Q: How does a nanobody grip a site made mostly of strands, where greasy side chains lie among charged ones? The target is a DUF2442 domain-containing protein from Actinomycetota.

Target sequence: MLVTDVRVLGRYVLELTFDTGETKILDMEPLMWGPVFQPVLVDYNLFCQVAVDHEAGTISWPTGADWAPDELYLKSKAAVPA

Starting nanobody: QVQLQESGGGLVQAGGSLRLSCTTSGFTVSTITMSWFRQAPGEEREFVGAITWGDGSTSYADSVKGRFTISRDNAKNTFYLQMNSLKTEDTAVYYCAAIINDRDTDRYYLAWGQGTQVTVSS

This is the structural model for those sequences.
């Protein structure tokens, strides 16, 4: 599954749209441990600059931090309209 | 049923202030985040800021940091957007949103309000 769109919904909470047409939500905060994510975790402006890397089919930050797209799909939860 | 209702929008001169309210109904303990977004004509909906409902941590988009403040009143199920030092580029329809973790179905509910217009004139 590849990511086609990303939107920030809240503090470290992302909405992800996949090439399956599914929209899923992921709370990134518990996942951003380690040196590669430290700059993104401490600077919310950098977090908000997350974007789709259309070549890789995933998300990345300007720092170069990224995630495997199948991991994003597996760890995110289905989102439903209230 | 989860419902959100914004209020407090209106016309204000540049440099002025407004406070928006978002009142929630139909949910209690599973809310994880409440957020404000805004959308100007012809533009995509833009994240403004958020509050984590549990610990009250706030985060803001860079364009509003230092001018806008989010707060909450848990007793009233209401959260607020205090907007100070308003600029003409702040003109938009402002939306509140809630993210609710339904642990029974392992899903998030995403709820949006209907929006309230804020117009900043020079």
């Amino acid at each position: 599954m590849l990511v086609t769109d990303v939107r920030v919904l809240g503090r470290y909470v992302l909405e992800l749209t996949f090439d399956t047409g599914e929209t899923k939500i992921l709370d990134m905060e518990p996942l951003m441990w380690g040196p590669v994510f430290q700059p993104v975790l401490v600077d919310y402006n950098l977090f908000c600059q997350v974007a789709v890397d259309h070549e890789a089919g995933t998300i990345s930050w300007p720092t170069g931090a990224d995630w495997a797209p199948d991991e994003l799909y597996l760890k995110s939860k289905a989102a439903v309209p209230a | 049923q989860v419902q959100l209702q914004e209020s407090g929008g209106g016309l204000v001169q540049a440099g002025g202030s407004l406070r928006l309210s978002c009142t929630t109904s139909g949910f209690t303990v599973s809310t994880i985040t409440m957020s404000w977004f805004r959308q100007a004509p012809g533009e995509e909906r833009e994240f403004v800021g958020a509050i984590t409902w549990g610990d009250g941590s706030t985060s803001y988009a860079d364009s509003v940091k230092g001018r806008f403040t989010i707060s909450r009143d848990n007793a009233k199920n209401t959260f607020y957007l205090q907007m100070n030092s308003l600029k003409t580029e702040d003109t938009a329809v402002y939306y509140c949103a809630a993210i609710i973790n339904d642990r029974d179905t392992d899903r998030y509910y995403l709820a949006w309000g209907q929006g309230t217009q804020v117009t900043v004139s020079s």

A: In general, it must cover the greasy surface while accommodating nearby charges and backbone polar groups. All structures and effects here come from computation, not experiment. Numbering is sequential along each chain, with no antibody scheme, and each variant is compared with the incumbent, the best design so far.

Q: What does tyrosine in place of Ser59, in CDR2, do?

A: The predicted effect is neutral, so serine stays. Both side chains lie against the target's Arg11 and Tyr44. Tyrosine adds a hydrogen bond to that arginine, without evident benefit.

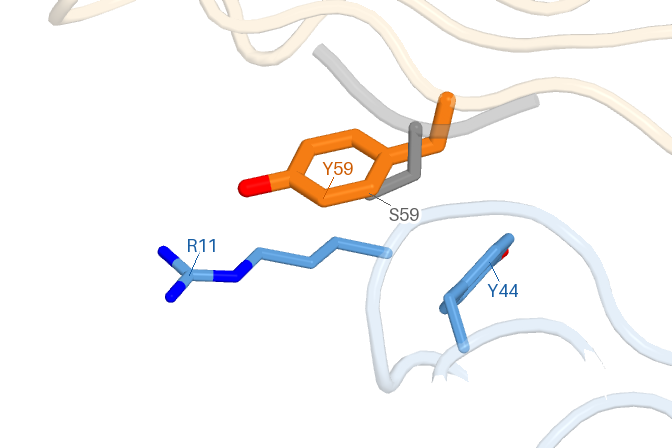
Tyrosine (orange) in place of Ser59 (gray), with target Arg11 and Tyr44 (blue). In every panel, a dashed line is a polar contact in that particular model; only those that persist from model to model count as bonds in the text.

Q: And lysine in place of Ile99 with tyrosine in place of Ala111, both in CDR3?

A: This variant comes out far behind in the prediction, with no reliable bound arrangement. Ile99 rests on target Leu9 and Val13, while Ala111 grazes target Ala82. Burying a charge among hydrocarbons is plausibly costly, though the added ring could also interfere.

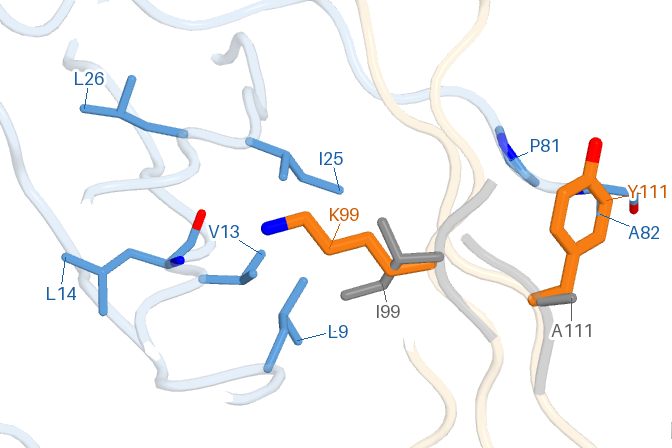
Lysine in place of Ile99 and tyrosine in place of Ala111, overlaid on the incumbent's pose, with target Leu9, Val13 and Ala82.

Q: What about valine in place of Thr52 in CDR2, with lysine in place of Arg107 in CDR3?

A: The predicted effect is strongly negative. Thr52 only brushes target Arg11, and Arg107 leans on target Ala78. The variant cannot be placed with confidence, and those modest contacts do not explain so large a loss.

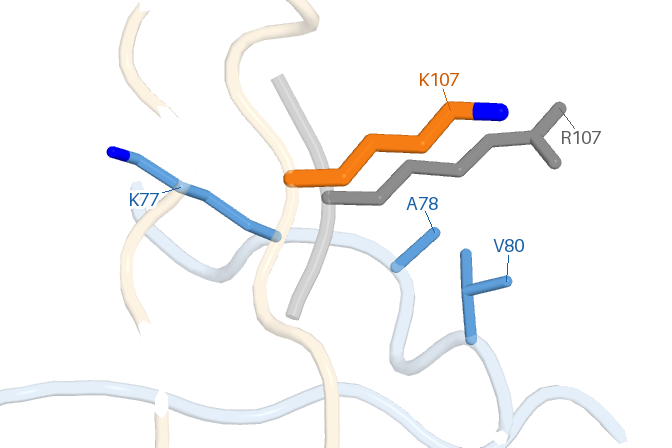
Lysine in place of Arg107, with target Lys77, Ala78 and Val80.

Q: How about tryptophan in place of Ser59, plus tyrosine in place of Asp106 in CDR3?

A: That is a much poorer predicted binder, of uncertain orientation. Asp106 forms a salt bridge with target Lys77, which tyrosine cannot reproduce. Tryptophan's bulk near target Arg11 may share the blame.

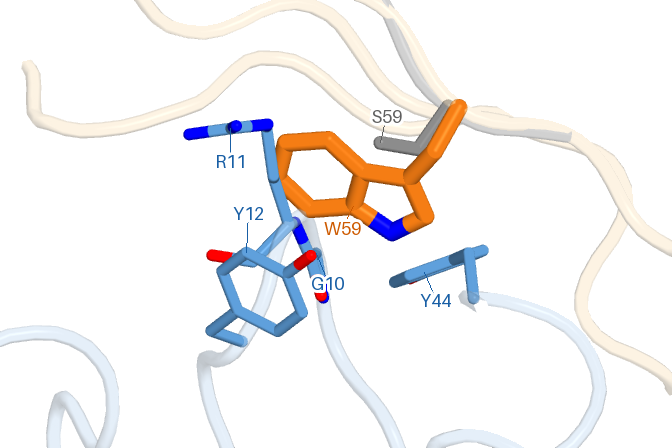
Tryptophan in place of Ser59, overlaid on the incumbent's pose, with target Arg11 and Tyr44.

Q: Suppose tyrosine in place of Ser59 accompanies arginine in place of Tyr108, in CDR3?

A: The pair falls far behind in the prediction, and its contacts are unresolved. Tyr108 lies against target Ile25 and Lys77, where arginine would bring positive charge beside positive charge. Since the edit at 59 is neutral alone, arginine is the likelier cause.

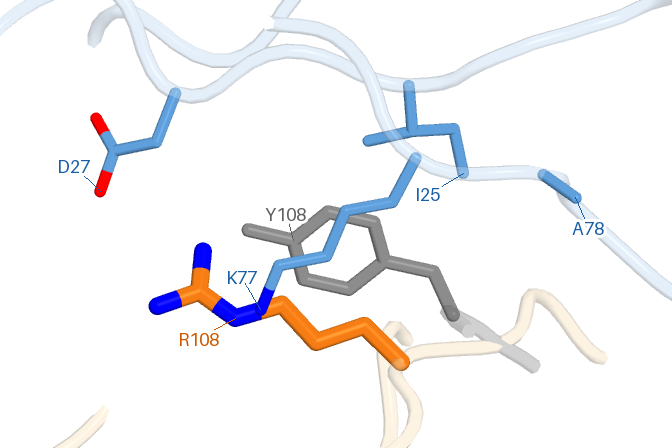
Arginine in place of Tyr108, overlaid on the incumbent's pose, with target Ile25 and Lys77.

Q: And leucine in place of Tyr108, alone?

A: It is a far poorer predicted binder, with no dependable pose. Tyr108 also makes backbone hydrogen bonds to target Ala78 and Val80. Leucine could in principle keep those, so the tyrosine side chain itself seems to matter, perhaps by holding the backbone in register.

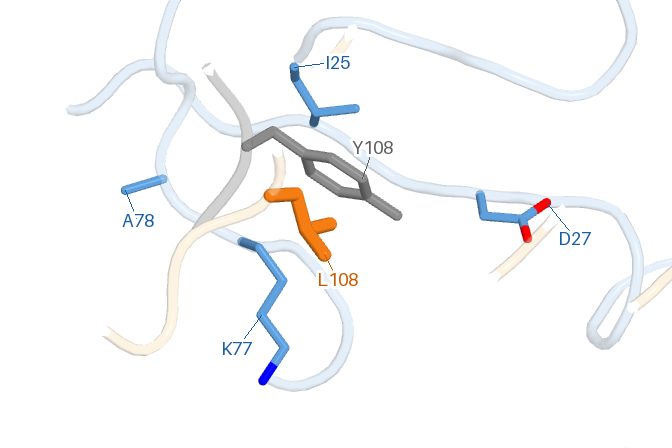
Leucine in place of Tyr108, with target Ile25, Lys77 and Ala78.

Q: What happens with leucine in place of Ile99?

A: The predicted effect is sharply negative, leaving the complex ill defined. Leucine is similarly greasy but branches farther from the backbone, which suggests that the fit against target Leu9 and Val13 depends on shape.

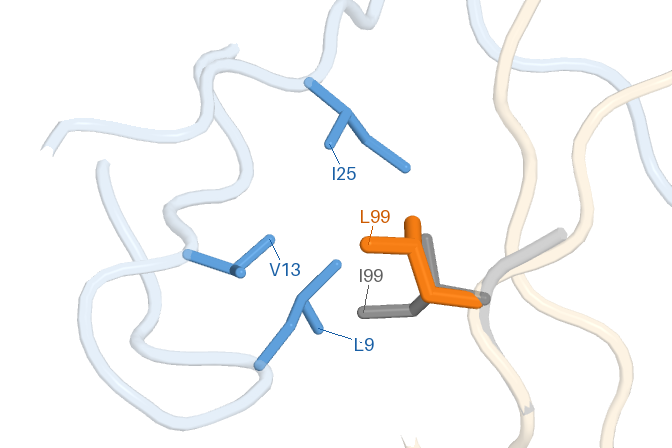
Leucine in place of Ile99, overlaid on the incumbent's pose, with target Leu9, Val13 and Ile25.

Q: And leucine in place of Asp106?

A: It comes out far behind in the prediction and yields no trustworthy geometry. Leucine has roughly aspartate's shape without its charge, so losing the salt bridge to target Lys77 is the probable reason.

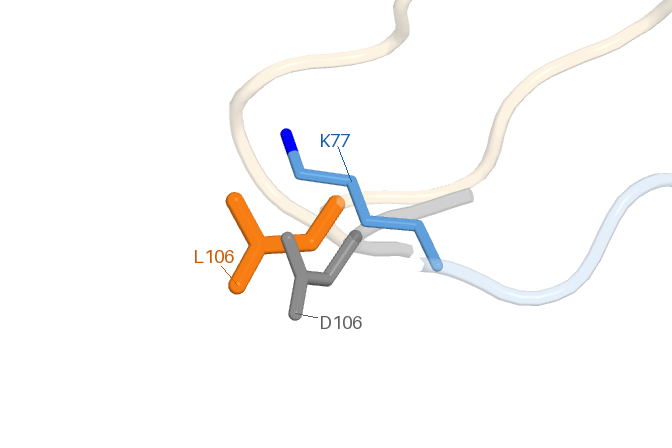
Leucine in place of Asp106, overlaid on the incumbent's pose, with target Lys77.

Q: What if leucine in place of Asp106 comes with glycine in place of Leu110, also in CDR3?

A: This too is a much poorer predicted binder that cannot be positioned reliably. Leu110 pairs its backbone with target Val80 and Ala82. Flexible glycine might loosen that pairing, but the edit at 106 is damaging enough alone.

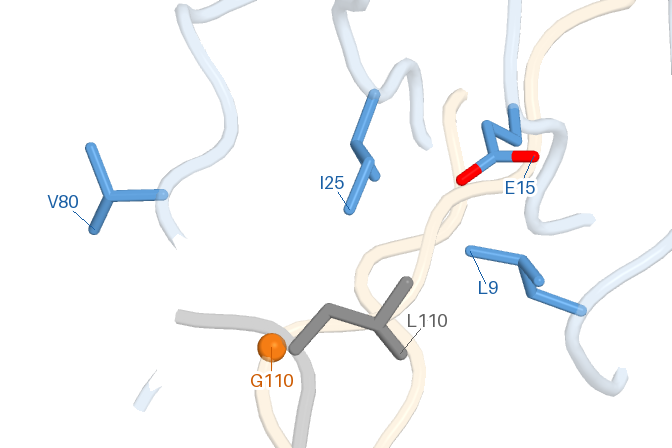
Glycine in place of Leu110, overlaid on the incumbent's pose, with target Leu9, Ile25 and Val80.

Q: How about alanine in place of Ile32 in CDR1, with tryptophan in place of Tyr109 in CDR3?

A: The predicted effect is positive, and this becomes the incumbent. Tryptophan keeps tyrosine's contacts with target Val80 and Ala82 and also reaches Pro81, while neither residue at 32 touches the target consistently. Aromatic rings stack well on proline, which may help, but the edits are not separated.

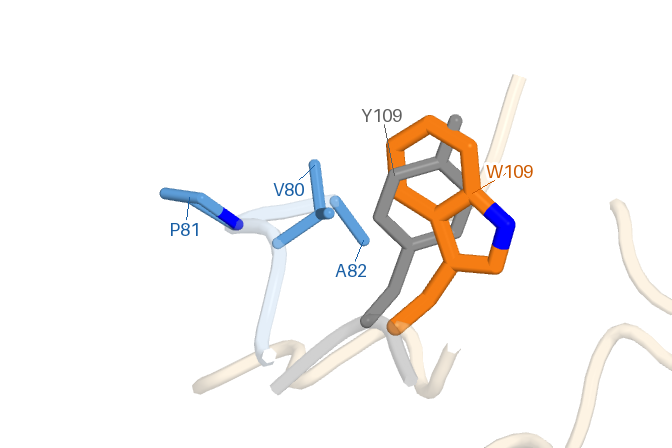
Tryptophan in place of Tyr109, with target Val80, Pro81 and Ala82.

Q: From there, what of valine in place of Ala50, in CDR2, with leucine in place of Ile99?

A: The variant lands far behind in the prediction, its placement unclear. Ala50 sits against target Gly10, where valine may be crowded. Ile99 now meets target Leu9 and Ile25, and leucine's earlier showing suggests it could account for the loss alone.

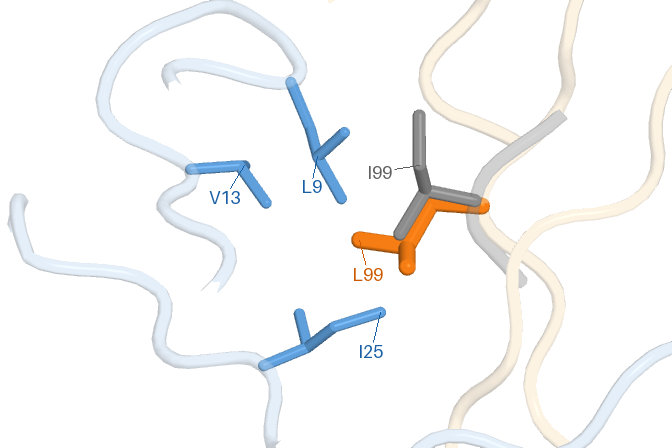
Leucine in place of Ile99, overlaid on the incumbent's pose, with target Leu9, Val13 and Ile25.

Q: And tyrosine in place of Asp106 with isoleucine in place of Leu110?

A: The predicted effect is heavily negative, and no convincing complex emerges. The salt bridge to target Lys77 is again removed, a likely cause. Whether isoleucine disturbs the backbone pairing with target Val80 and Ala82 remains open.

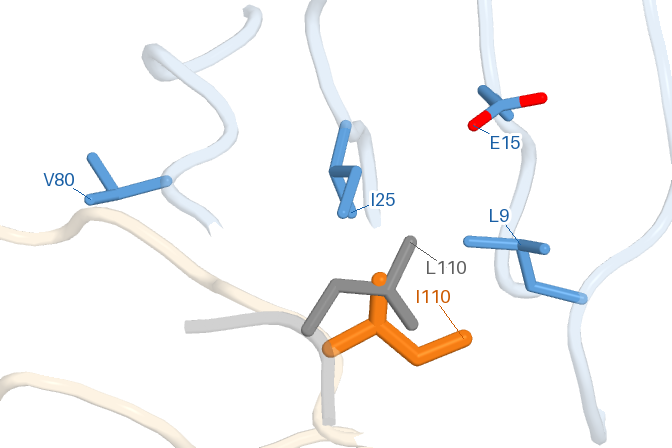
Isoleucine in place of Leu110, overlaid on the incumbent's pose, with target Leu9, Ile25 and Val80.

Q: What does glutamate in place of Arg103, in CDR3, do?

A: It comes out ahead in the prediction and is carried forward. Arg103 holds a positive charge near target Lys77, whereas glutamate makes no lasting target contact. The gain therefore probably reflects relief of repulsion.

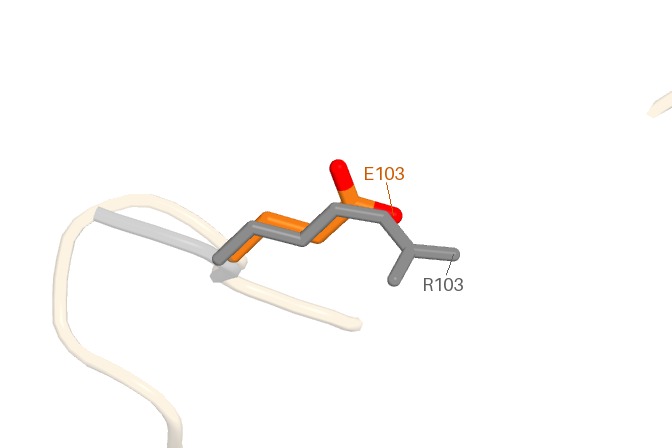
Glutamate in place of Arg103, with no target residue close enough to draw.

Q: And glutamine in place of Ser59?

A: The prediction is about level, so the incumbent stands. Glutamine touches target Arg11 and Tyr44 as serine does. A salt bridge appears between binder Asp55 and that arginine, but again an extra polar contact there brings no clear advantage.

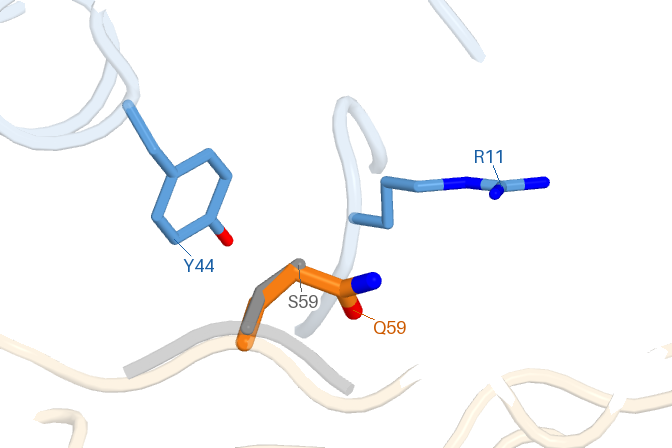
Glutamine in place of Ser59, with target Arg11 and Tyr44.

Q: What about asparagine in place of Ser57, in CDR2, with leucine in place of Trp109?

A: This is a better predicted binder and the new incumbent. Asparagine, like serine, only skims target Arg11, and leucine keeps target Val80 and Ala82 while giving up Pro81. Elsewhere in the binder, Thr33 meets target Gly10, Ser59 hydrogen-bonds to target Arg11, and Trp112 leaves target Arg7. The interface may settle differently, though neither edit can be credited alone.

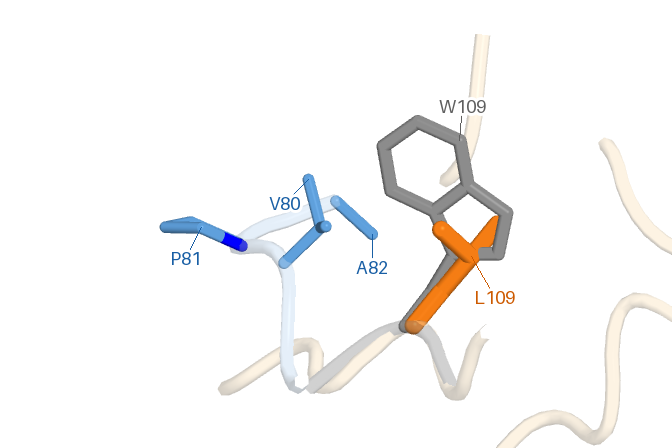
Leucine in place of Trp109, with target Val80, Pro81 and Ala82.

Q: And leucine in place of Ile99 on this background?

A: It falls far behind in the prediction. Leucine keeps target Ile25 but trades Leu9 for Val13. The binder also loses the contacts of Thr33 with target Gly10 and Leu109 with target Val80, plus Asn101's hydrogen bond to target Lys77. A small mismatch in shape apparently spreads across the interface.

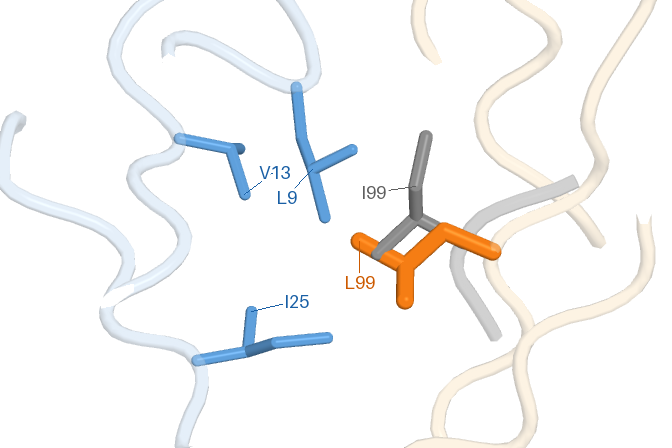
Leucine in place of Ile99, with target Leu9, Val13 and Ile25.

Q: Which design is best overall?

A: It carries alanine in place of Ile32, asparagine in place of Ser57, glutamate in place of Arg103 and leucine in place of Tyr109. It is a far better predicted binder than the start, with a confidently modelled interface.

Its sequence: QVQLQESGGGLVQAGGSLRLSCTTSGFTVSTATMSWFRQAPGEEREFVGAITWGDGNTSYADSVKGRFTISRDNAKNTFYLQMNSLKTEDTAVYYCAAIINDEDTDRYLLAWGQGTQVTVSS

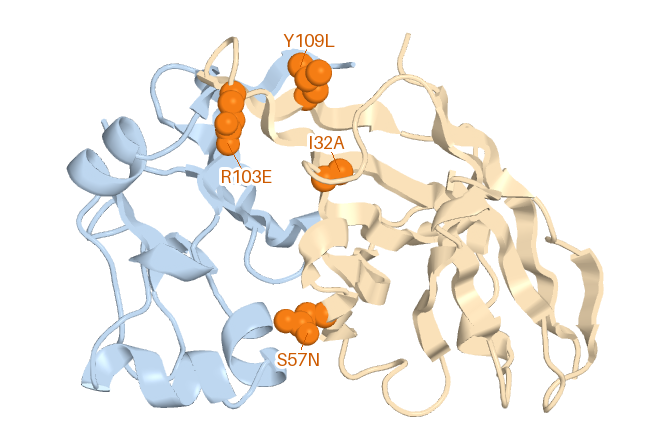
The whole complex, with the target pale blue, the binder pale orange and side chains that differ from the start as orange spheres.

Q: So what does this target want from a binder?

A: The predictions favor a CDR3 that pairs its backbone, at 108 and 110, with target Ala78, Val80 and Ala82. They favor isoleucine at 99 against target Leu9 and Ile25, tyrosine at 108, and aspartate at 106 facing target Lys77, with glutamate preferred to arginine at 103. Binder Ser35, Phe37 and Phe47 also engage target Leu9, although no variant probes them.

There is more latitude at binder position 59, which accepts serine, tyrosine or glutamine, and at 109, where aromatic and aliphatic side chains both cover target Val80 and Ala82. The predictions argue against removing the charge at 106, replacing the ring at 108, or changing even the branching at 99.